# Nanobody mutations against a Latilactobacillus DUF2513 domain-containing protein

Target, a DUF2513 domain-containing protein from Latilactobacillus: MKLNHDCVRDVLLEIESFPLRDFPLQLADLKKTPDQYSLEDTVYSLQQLMDAGYITGTCKMDFAGNYMLIIRTITWEGNKFLDNIRNPKIWSETTTTVAKKVGNASLNILSSVASKLITSSLGL

Starting nanobody (VHH), numbered sequentially along the chain: QVQLVESGGGSVQAGGSLRLSCAASGNTDSISIIGWFRQAPGKEREGVAALDLDDDYAYYADSVKGRFTVSLDNAKNTVYLQMNSLKPEDTALYYCAAILRGSNTFLGSESSYAYWGQGTQVTVSA

Structure prediction before any mutation:
């Protein structure tokens, strides 16, 4: 399964759009990302965000083959990643740079590229 | 390293009850889920129940829903499978198995489970 980086960004933005009192979220609470991307891409993106430590939650497939997915919080590291990728111009440059130079990269590399582009844009 | 030991198997008549125990030892803090599998003679091993140890949520195969109940002993490290209204088709070797924290969990997939017990026999006569 190839990770869709735009799906990762958009699902994380959708999670952030919920007020704190709505947490924990279930997969069914996410309306936008599964409609724009496949359910499979959405679930894979959530699993990768959990493995990266950017969100906390659980993902199980029950005995009937249904996804049981709970999202508890965006972590400190997840908020740093999200703030780096929020700006559409930064995000476009991040994904283009990764695609051009290496073809594909981990979320850690995407975060590093986005952070560097932000510091450069600030003259730091 | 985790070790799992099943106990409580035996013979009962149809309609009877048994309670199986799964005692865990070793690095038990690494366990997120305890599952129960069974293998009838000549059949593939199949998942029947599971317990998430963090949120105490239980999962059941359709064939056992309403008859089997999984629970955790708060004295720790032991998960029970209460089997009620037993049928001859429940006759099998029953295993407990453990999923470690950080794994993606397909509860019915044997490959999700890192540790397995030796099994305990349950025989249900007509």
């Amino acid at each position: 399964m190839k990770l869709n980086h735009d799906c990762v960004r958009d699902v994380l933005l959708e999670i952030e759009s919920f007020p704190l009192r709505d947490f924990p979220l279930q997969l069914a609470d996410l309306k936008k990302t599964p409609d724009q991307y496949s359910l499979e891409d959405t679930v894979y993106s959530l699993q990768q965000l959990m493995d990266a430590g950017y969100i906390t939650g659980t993902c199980k497939m029950d005995f009937a083959g249904n996804y049981m997915l709970i999202i508890r919080t965006i972590t400190w590291e997840g908020n740093k990643f999200l703030d780096n990728i929020r700006n559409p111009k930064i995000w476009s440059e991040t994904t283009t740079t990764v695609a051009k130079k290496v073809g594909n990269a981990s979320l850690n590399i995407l975060s590093s590229v986005a952070s560097k582009l932000i510091t450069s844009s600030l003259g730091l | 390293q985790v070790q799992l030991v099943e106990s409580g198997g035996g013979s009962v008549q149809a309609g009877g009850s048994l309670r199986l125990s799964c005692a865990a030892s070793g690095n038990t803090d690494s366990i997120s889920i305890i599952g129960w599998f069974r293998q009838a003679p000549g059949k593939e091993r199949e998942g029947v129940a599971a317990l998430d140890l963090d949120d105490d949520y239980a999962y059941y195969a359709d064939s056992v829903k309403g008859r089997f109940t999984v629970s955790l002993d708060n004295a720790k490290n032991t998960v029970y499978l209460q089997m009620n209204s037993l049928k001859p088709e429940d006759t099998a070797l029953y295993y407990c198995a453990a999923i470690l924290r950080g794994s993606n969990t397909f509860l019915g997939s044997e490959s999700s489970y890192a540790y397995w017990g030796q099994g305990t026999q349950v025989t249900v006569s007509a």

All structures and effects on binding described here were computational predictions, not measurements.

## 1. F106V and G108Y

The binder mutations F106V and G108Y were predicted to harm binding relative to the starting design, which remained the reference (the best design so far). In CDR3, Phe106 had packed against target Met61, while Gly108 had only grazed target Met61 and Phe63. The variant could not be placed reliably on the target. A tyrosine ring may have crowded the space beside Phe63, although the two mutations were not separated.

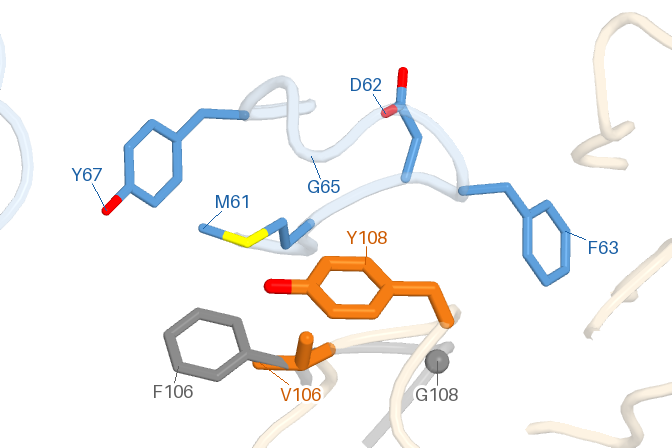
G108Y and F106V near target Met61, Asp62 and Phe63, with old side chains in gray, new ones in orange and target residues in blue. Here and below, any dashes link polar atoms that lie close in one sampled model; the text follows the consensus of the predictions, so the two can differ.

## 2. N104H and F106Y

After N104H and F106Y in CDR3, the modelled interface was plausibly more stable, and this variant became the reference. Asn104 had made only glancing contact with target Gln47. His104 lay against the target's helical residues Gln47, Met50 and Asp51, hydrogen bonding to the Gln47 backbone and to Asp51. An imidazole offers both a flat face and polar nitrogens, which probably suited this mixed surface. Tyr106 kept the contact with target Met61 and added a hydrogen bond to Gln47.

Elsewhere, binder Tyr59 gained contact with target Asp62. Binder Ser103 met target Met50 and paired its backbone with target Cys59, while binder Thr105 lost its side-chain bond to the Cys59 backbone. Neither mutation could be credited alone.

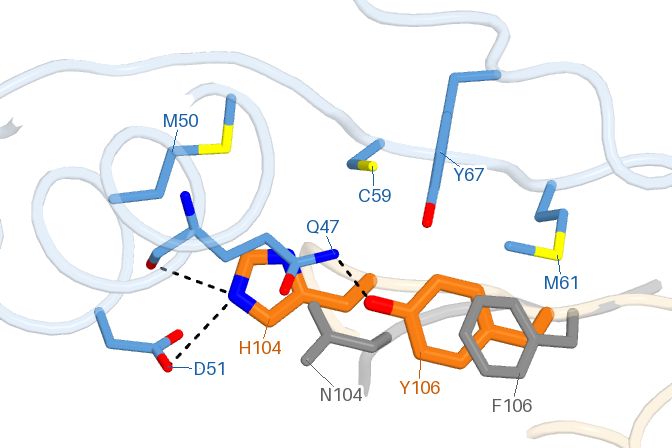
F106Y and N104H with target Gln47, Met50, Asp51 and Met61.

## 3. H104T and G108W

Modelling suggested that, upon H104T and G108W, the binder lost much of its affinity. No dependable complex emerged, and the reference was kept. Threonine was probably too short to reproduce the reach of binder His104 across target Gln47, Met50 and Asp51. Tryptophan also added considerable bulk beside target Phe63, so either change could have been responsible.

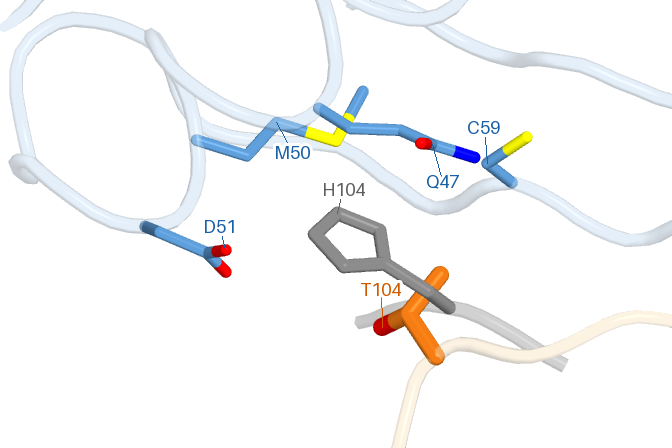
H104T, laid onto the earlier design's pose, with target Gln47, Met50 and Asp51.

## 4. Y106F and G108D

In the computational screen, Y106F with G108D was predicted to weaken binding greatly, and the pair was discarded. The binding geometry was left unresolved. Phenylalanine lacked the hydroxyl that had linked binder Tyr106 to target Gln47, and aspartate brought a charge near the hydrophobic target residues Met61 and Phe63. Because the starting design had accommodated Phe106, the aspartate was a reasonable suspect.

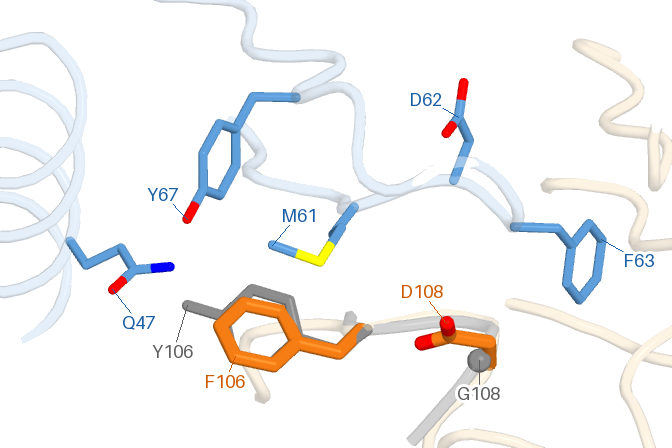
Y106F and G108D with target Gln47, Met61, Asp62 and Phe63.

## 5. D55G and Y106F

The substitution set D55G and Y106F was predicted to underperform the reference by a wide margin and was dropped. The model found no trustworthy binding mode. Binder Asp55, in CDR2, had made no consistent target contact, and the only evident loss at position 106 was the bond to target Gln47. These contacts did not readily explain so large a decline, although glycine may have loosened CDR2.

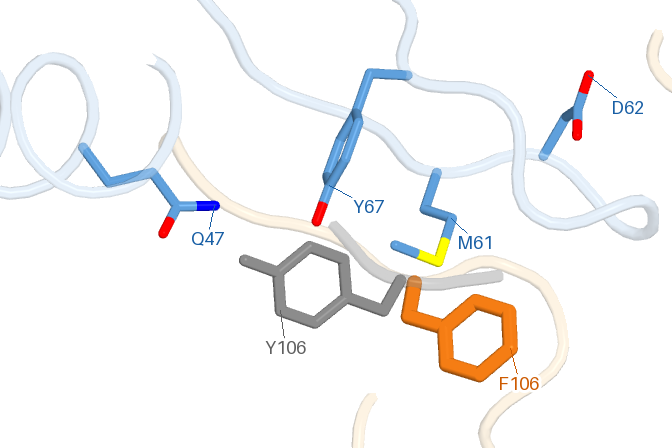
Y106F with target Gln47, Met61, Asp62 and Tyr67.

## 6. A50F and L107F

For binding to the target, A50F with L107F was predicted to be very harmful, and the reference stood. Binder Ala50 in CDR2 and Leu107 in CDR3 had both rested against Phe63 in a target loop. Leu107 had also touched target Asp62 and formed a backbone hydrogen bond with target Met61. The variant's placement was uncertain, perhaps because two new rings overfilled the space around Phe63.

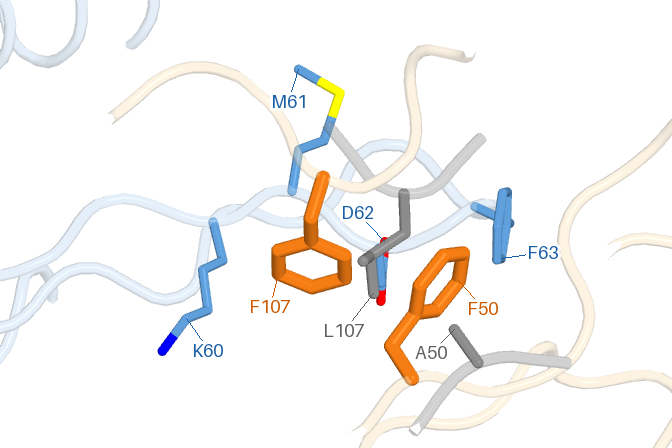
L107F and A50F with target Met61, Asp62 and Phe63.

## 7. D52T and D55S

With D52T and D55S in CDR2, the predicted interface was plausibly far less stable, and neither mutation was retained. Binder Asp52 had packed against target Lys60 and formed a salt bridge with it, whereas Asp55 had no regular partner. No credible complex was obtained. Both replacements removed negative charge, with loss of the salt bridge the more direct explanation.

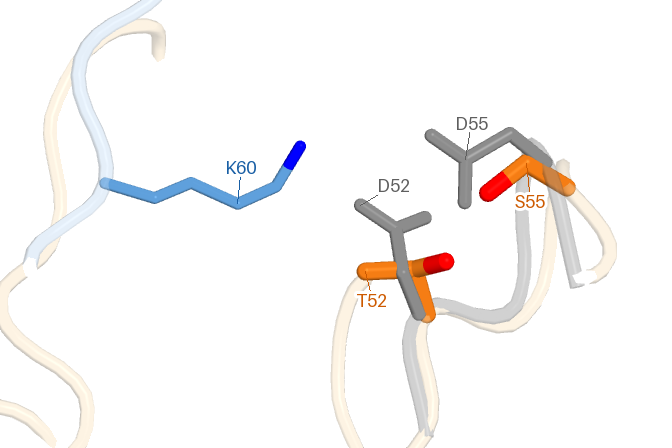
D52T and D55S, laid onto the earlier design's pose, with target Lys60.

## 8. T105V and L107N

Upon T105V and L107N, the modelled binder lost affinity sharply, leaving the reference in place. In the reference, binder Thr105 lay against target Lys60 and paired its backbone with Cys59 and Met61 on the same target strand. Binder Leu107 continued that pairing and covered target Phe63. The variant had no well-defined position on the target. Valine preserved the shape of threonine, so the polar asparagine beside Phe63 seemed the likelier cause, though it was not tested alone.

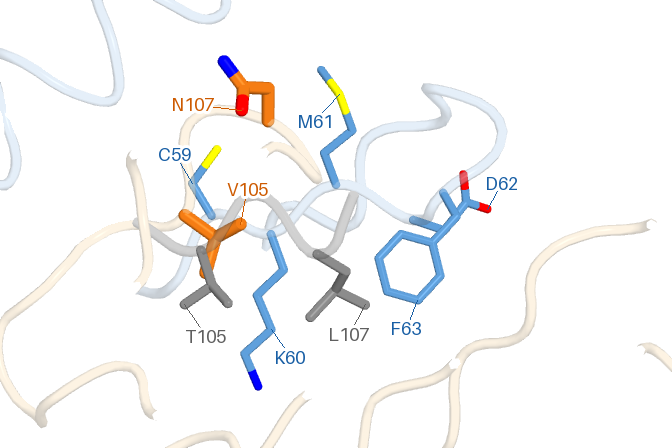
T105V and L107N with target Cys59, Lys60, Met61 and Phe63.

## 9. D52W

The single mutation D52W was predicted to weaken binding severely and was rejected. It exchanged the binder carboxylate that had paired with target Lys60 for a large neutral indole, and no reliable complex resulted. This isolated position 52 as sensitive, without distinguishing lost charge from added bulk.

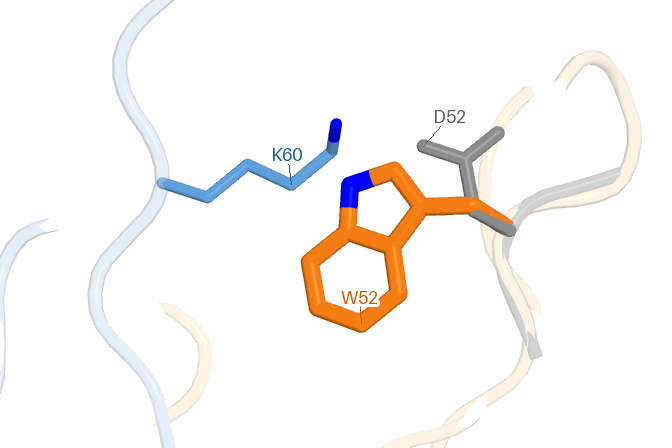
D52W, laid onto the earlier design's pose, with target Lys60.

## 10. D52Q and Y59D

The combination of D52Q and Y59D fell far below the reference in predicted binding and was set aside. The model could not settle on an arrangement for the complex. Glutamine could hydrogen bond but could not replace the salt bridge to target Lys60. Binder Tyr59, also in CDR2, had spanned target Lys60, Asp62 and Phe63. Aspartate gave up that broad surface and may also have been repelled by Asp62.

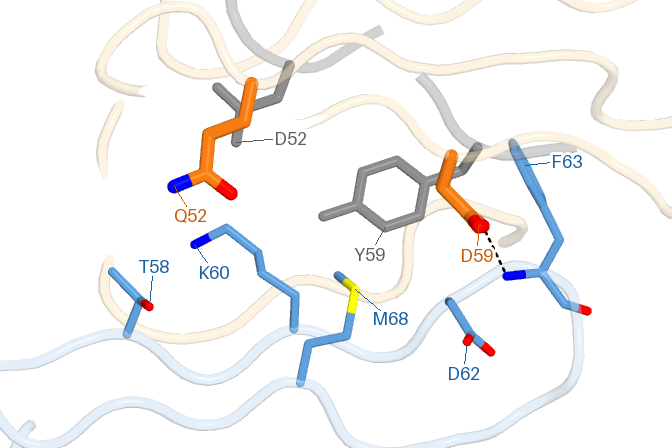
Y59D and D52Q with target Lys60, Asp62, Phe63 and Met68.

## 11. D52L

D52L was computed to be highly detrimental to binding, so the reference was unchanged. The variant again lacked a convincing binding mode. Leucine is branched like aspartate and much smaller than tryptophan, which suggested that the missing charge opposite target Lys60 mattered more than bulk.

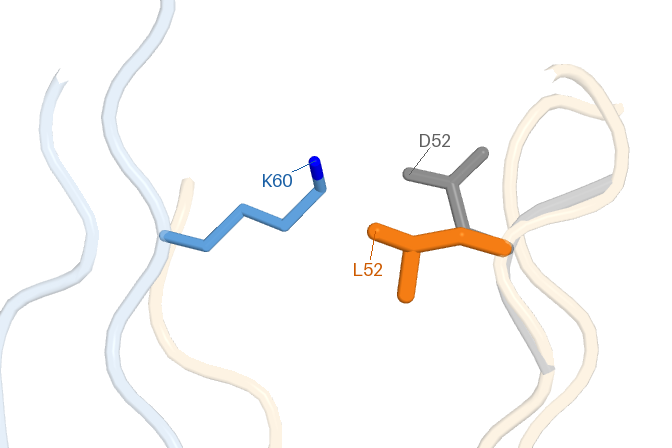
D52L, laid onto the earlier design's pose, with target Lys60.

## 12. G108V

After G108V, the modelled interface was plausibly less stable, and the mutation was not kept. Binder Gly108 had sat at the edge of contact with target Met61 and Phe63, and the valine variant could not be positioned with confidence. Although hydrophobic like those neighbours, a β-branched side chain may have been too wide for the space or strained the CDR3 backbone.

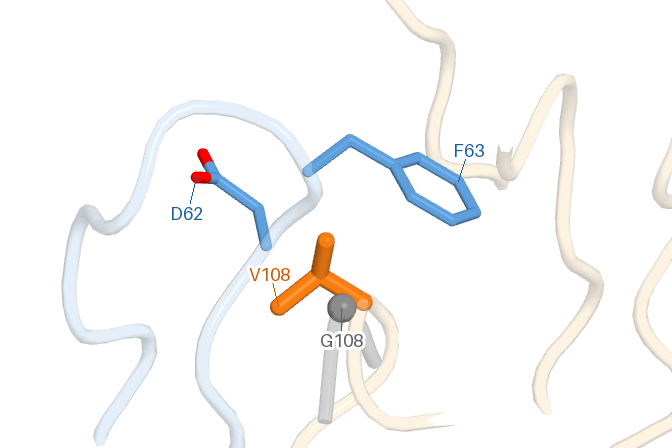
G108V with target Asp62 and Phe63.

## 13. D52N and Y106F

Modelling indicated that D52N with Y106F cost the binder much of its affinity, and the reference was retained. No secure placement was found. Asparagine kept the size of binder Asp52 but not its charge, consistent with a need for the salt bridge to target Lys60. The simultaneous removal of the hydroxyl facing target Gln47 prevented a clean attribution.

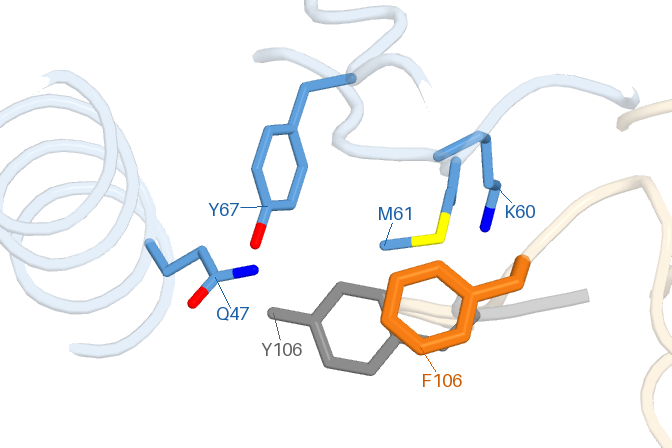
Y106F with target Gln47, Lys60, Met61 and Tyr67.

## 14. T105P

In the screen, T105P was predicted to strengthen binding, and it was carried into a new reference. Like threonine, binder Pro105 packed on target Lys60 and kept a backbone hydrogen bond with target Met61. Having no amide hydrogen, it gave up the bond to target Cys59. Binder Ile33, in CDR1, gained contact with Lys60, but binder Ser103 lost its contacts with target Met50 and Cys59, and binder Tyr106 lost its bond to target Gln47.

The contacts alone therefore did not explain the improvement. Proline may have held CDR3 in a shape suited to the target strand.

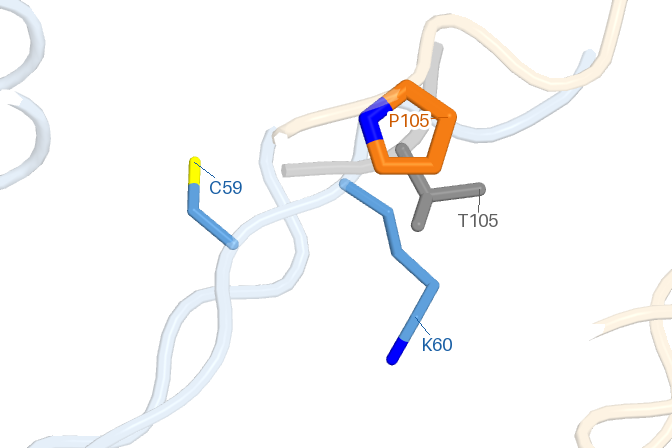
T105P with target Cys59 and Lys60.

## 15. Y106F and L107V

The substitutions Y106F and L107V were predicted to perform far worse than the reference and were not adopted. Binder Phe106 spread from target Met61 onto Cys59, Lys60 and Tyr67. Binder Val107 kept the backbone bond to Met61 and the packing on target Phe63, and also touched target Asp62. Binder Asp55 gained a salt bridge with Lys60 and binder Tyr57 met target Met68, but binder Ile33 and Tyr59 both lost contact with Lys60.

Wider contact thus did not mean better predicted binding. Disturbed packing around Lys60 may have outweighed the additions.

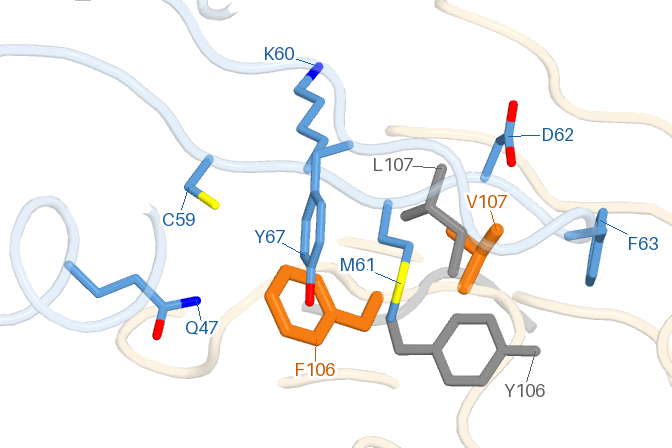
L107V and Y106F with target Cys59, Lys60, Met61, Asp62, Phe63 and Tyr67.

## 16. Y59N and P105Y

Y59N with P105Y was predicted to be unfavorable for binding, and the reference stood. Binder Asn59 still touched target Asp62 and Phe63 and bonded to the Phe63 backbone, but it lost the tyrosine's contacts with target Lys60 and Met68. Binder Tyr105 kept proline's contacts, reached target Thr58 and restored backbone pairing with target Cys59.

Binder Asp55, Tyr57 and Ser103 gained contacts with target Lys60, Met68 and Met50, respectively. However, binder Ile33 left Lys60, and binder His104 lost its bond to the target Gln47 backbone. Thinner packing around Lys60 and the loss of proline's rigidity were both possible causes.

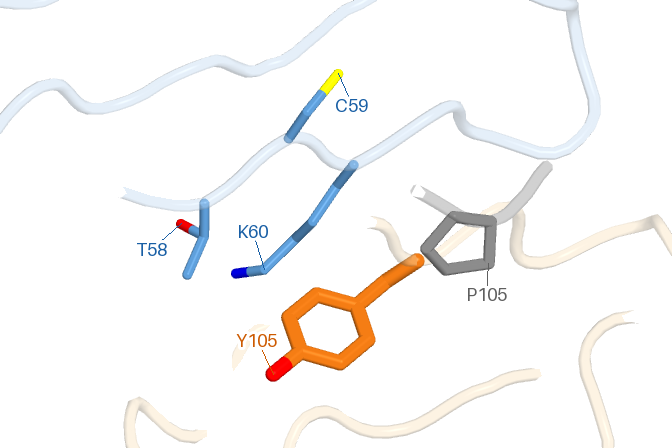
P105Y with target Thr58, Cys59 and Lys60.

## 17. Y106V and G108A

Following Y106V and G108A, the computed interface was plausibly more stable, and the variant became the reference. Binder Val106 preserved the contact with target Met61, indicating that a ring was not required there. Binder Ala108 packed against target Phe63, which glycine had only brushed. A methyl group may have filled a gap too small for the larger residues tried at 108, although the two mutations were not separated. This also pointed to Tyr108, more than Val106, as the difficulty in round 1.

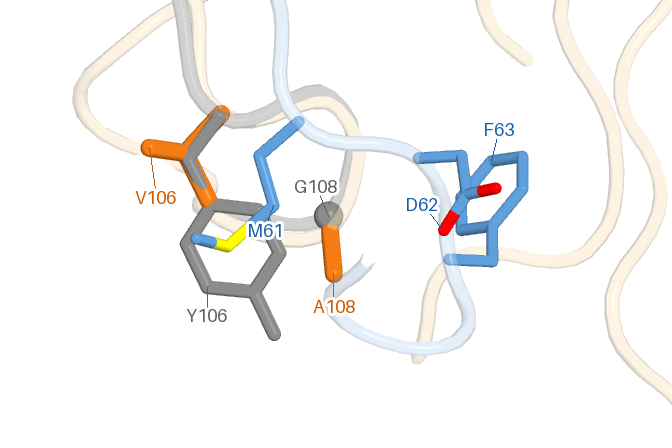
Y106V and G108A with target Met61, Asp62 and Phe63.

## 18. Y59R and V106I

Modelling suggested that, upon Y59R and V106I, the binder lost a great deal of affinity, so both were discarded. The model gave no dependable complex. Binder Tyr59 had covered target Lys60, Asp62, Phe63 and Met68, and arginine replaced its ring with a flexible, positive side chain near Lys60. Isoleucine was the milder change, adding one carbon opposite target Met61, but its contribution was not isolated.

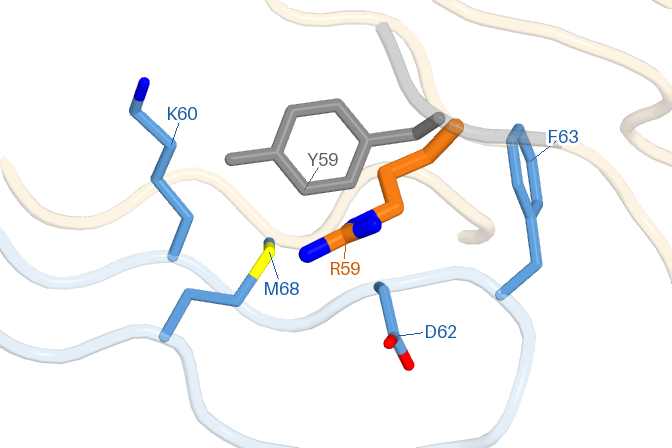
Y59R with target Lys60, Asp62, Phe63 and Met68.

## Final design

The best design came from round 17 and differed from the start by N104H, T105P, F106V and G108A, all in CDR3. Its interface was modelled with confidence, and its predicted binding was far better than that of the starting nanobody.

Final sequence: QVQLVESGGGSVQAGGSLRLSCAASGNTDSISIIGWFRQAPGKEREGVAALDLDDDYAYYADSVKGRFTVSLDNAKNTVYLQMNSLKPEDTALYYCAAILRGSHPVLASESSYAYWGQGTQVTVSA

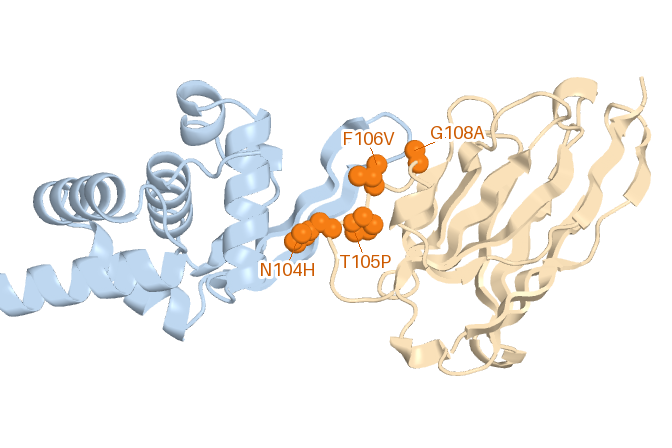
The whole final complex, with the target in pale blue, the binder in pale orange and side chains that differ from the start as orange spheres.

## What the predictions favored

The predictions favored a binder that gripped the target strand from Cys59 to Asp62 and the adjoining Phe63. Target Lys60 called for a negative partner, binder Asp52, with packing from binder Ile33, Tyr59 and Pro105. Target Met61 paired with the binder backbone at 105 and 107, with proline favored at 105 and a compact valine sufficient at 106. Target Phe63 suited a close hydrophobic surround of binder Ala50, Leu107 and Ala108, together with Tyr59, which joined binder Tyr57 on target Met68. On the target helix, binder His104 combined packing against Gln47 and Met50 with a hydrogen bond to Asp51.

The clearest changes to avoid were neutral replacements of binder Asp52 and side chains larger than alanine at 108. The predictions also disfavored replacing Tyr59, His104 or Leu107, or enlarging Ala50, although that evidence came only from paired mutations. Extra contacts were not enough to improve predicted binding in variants where binder Ile33 and position 59 lost their hold on target Lys60.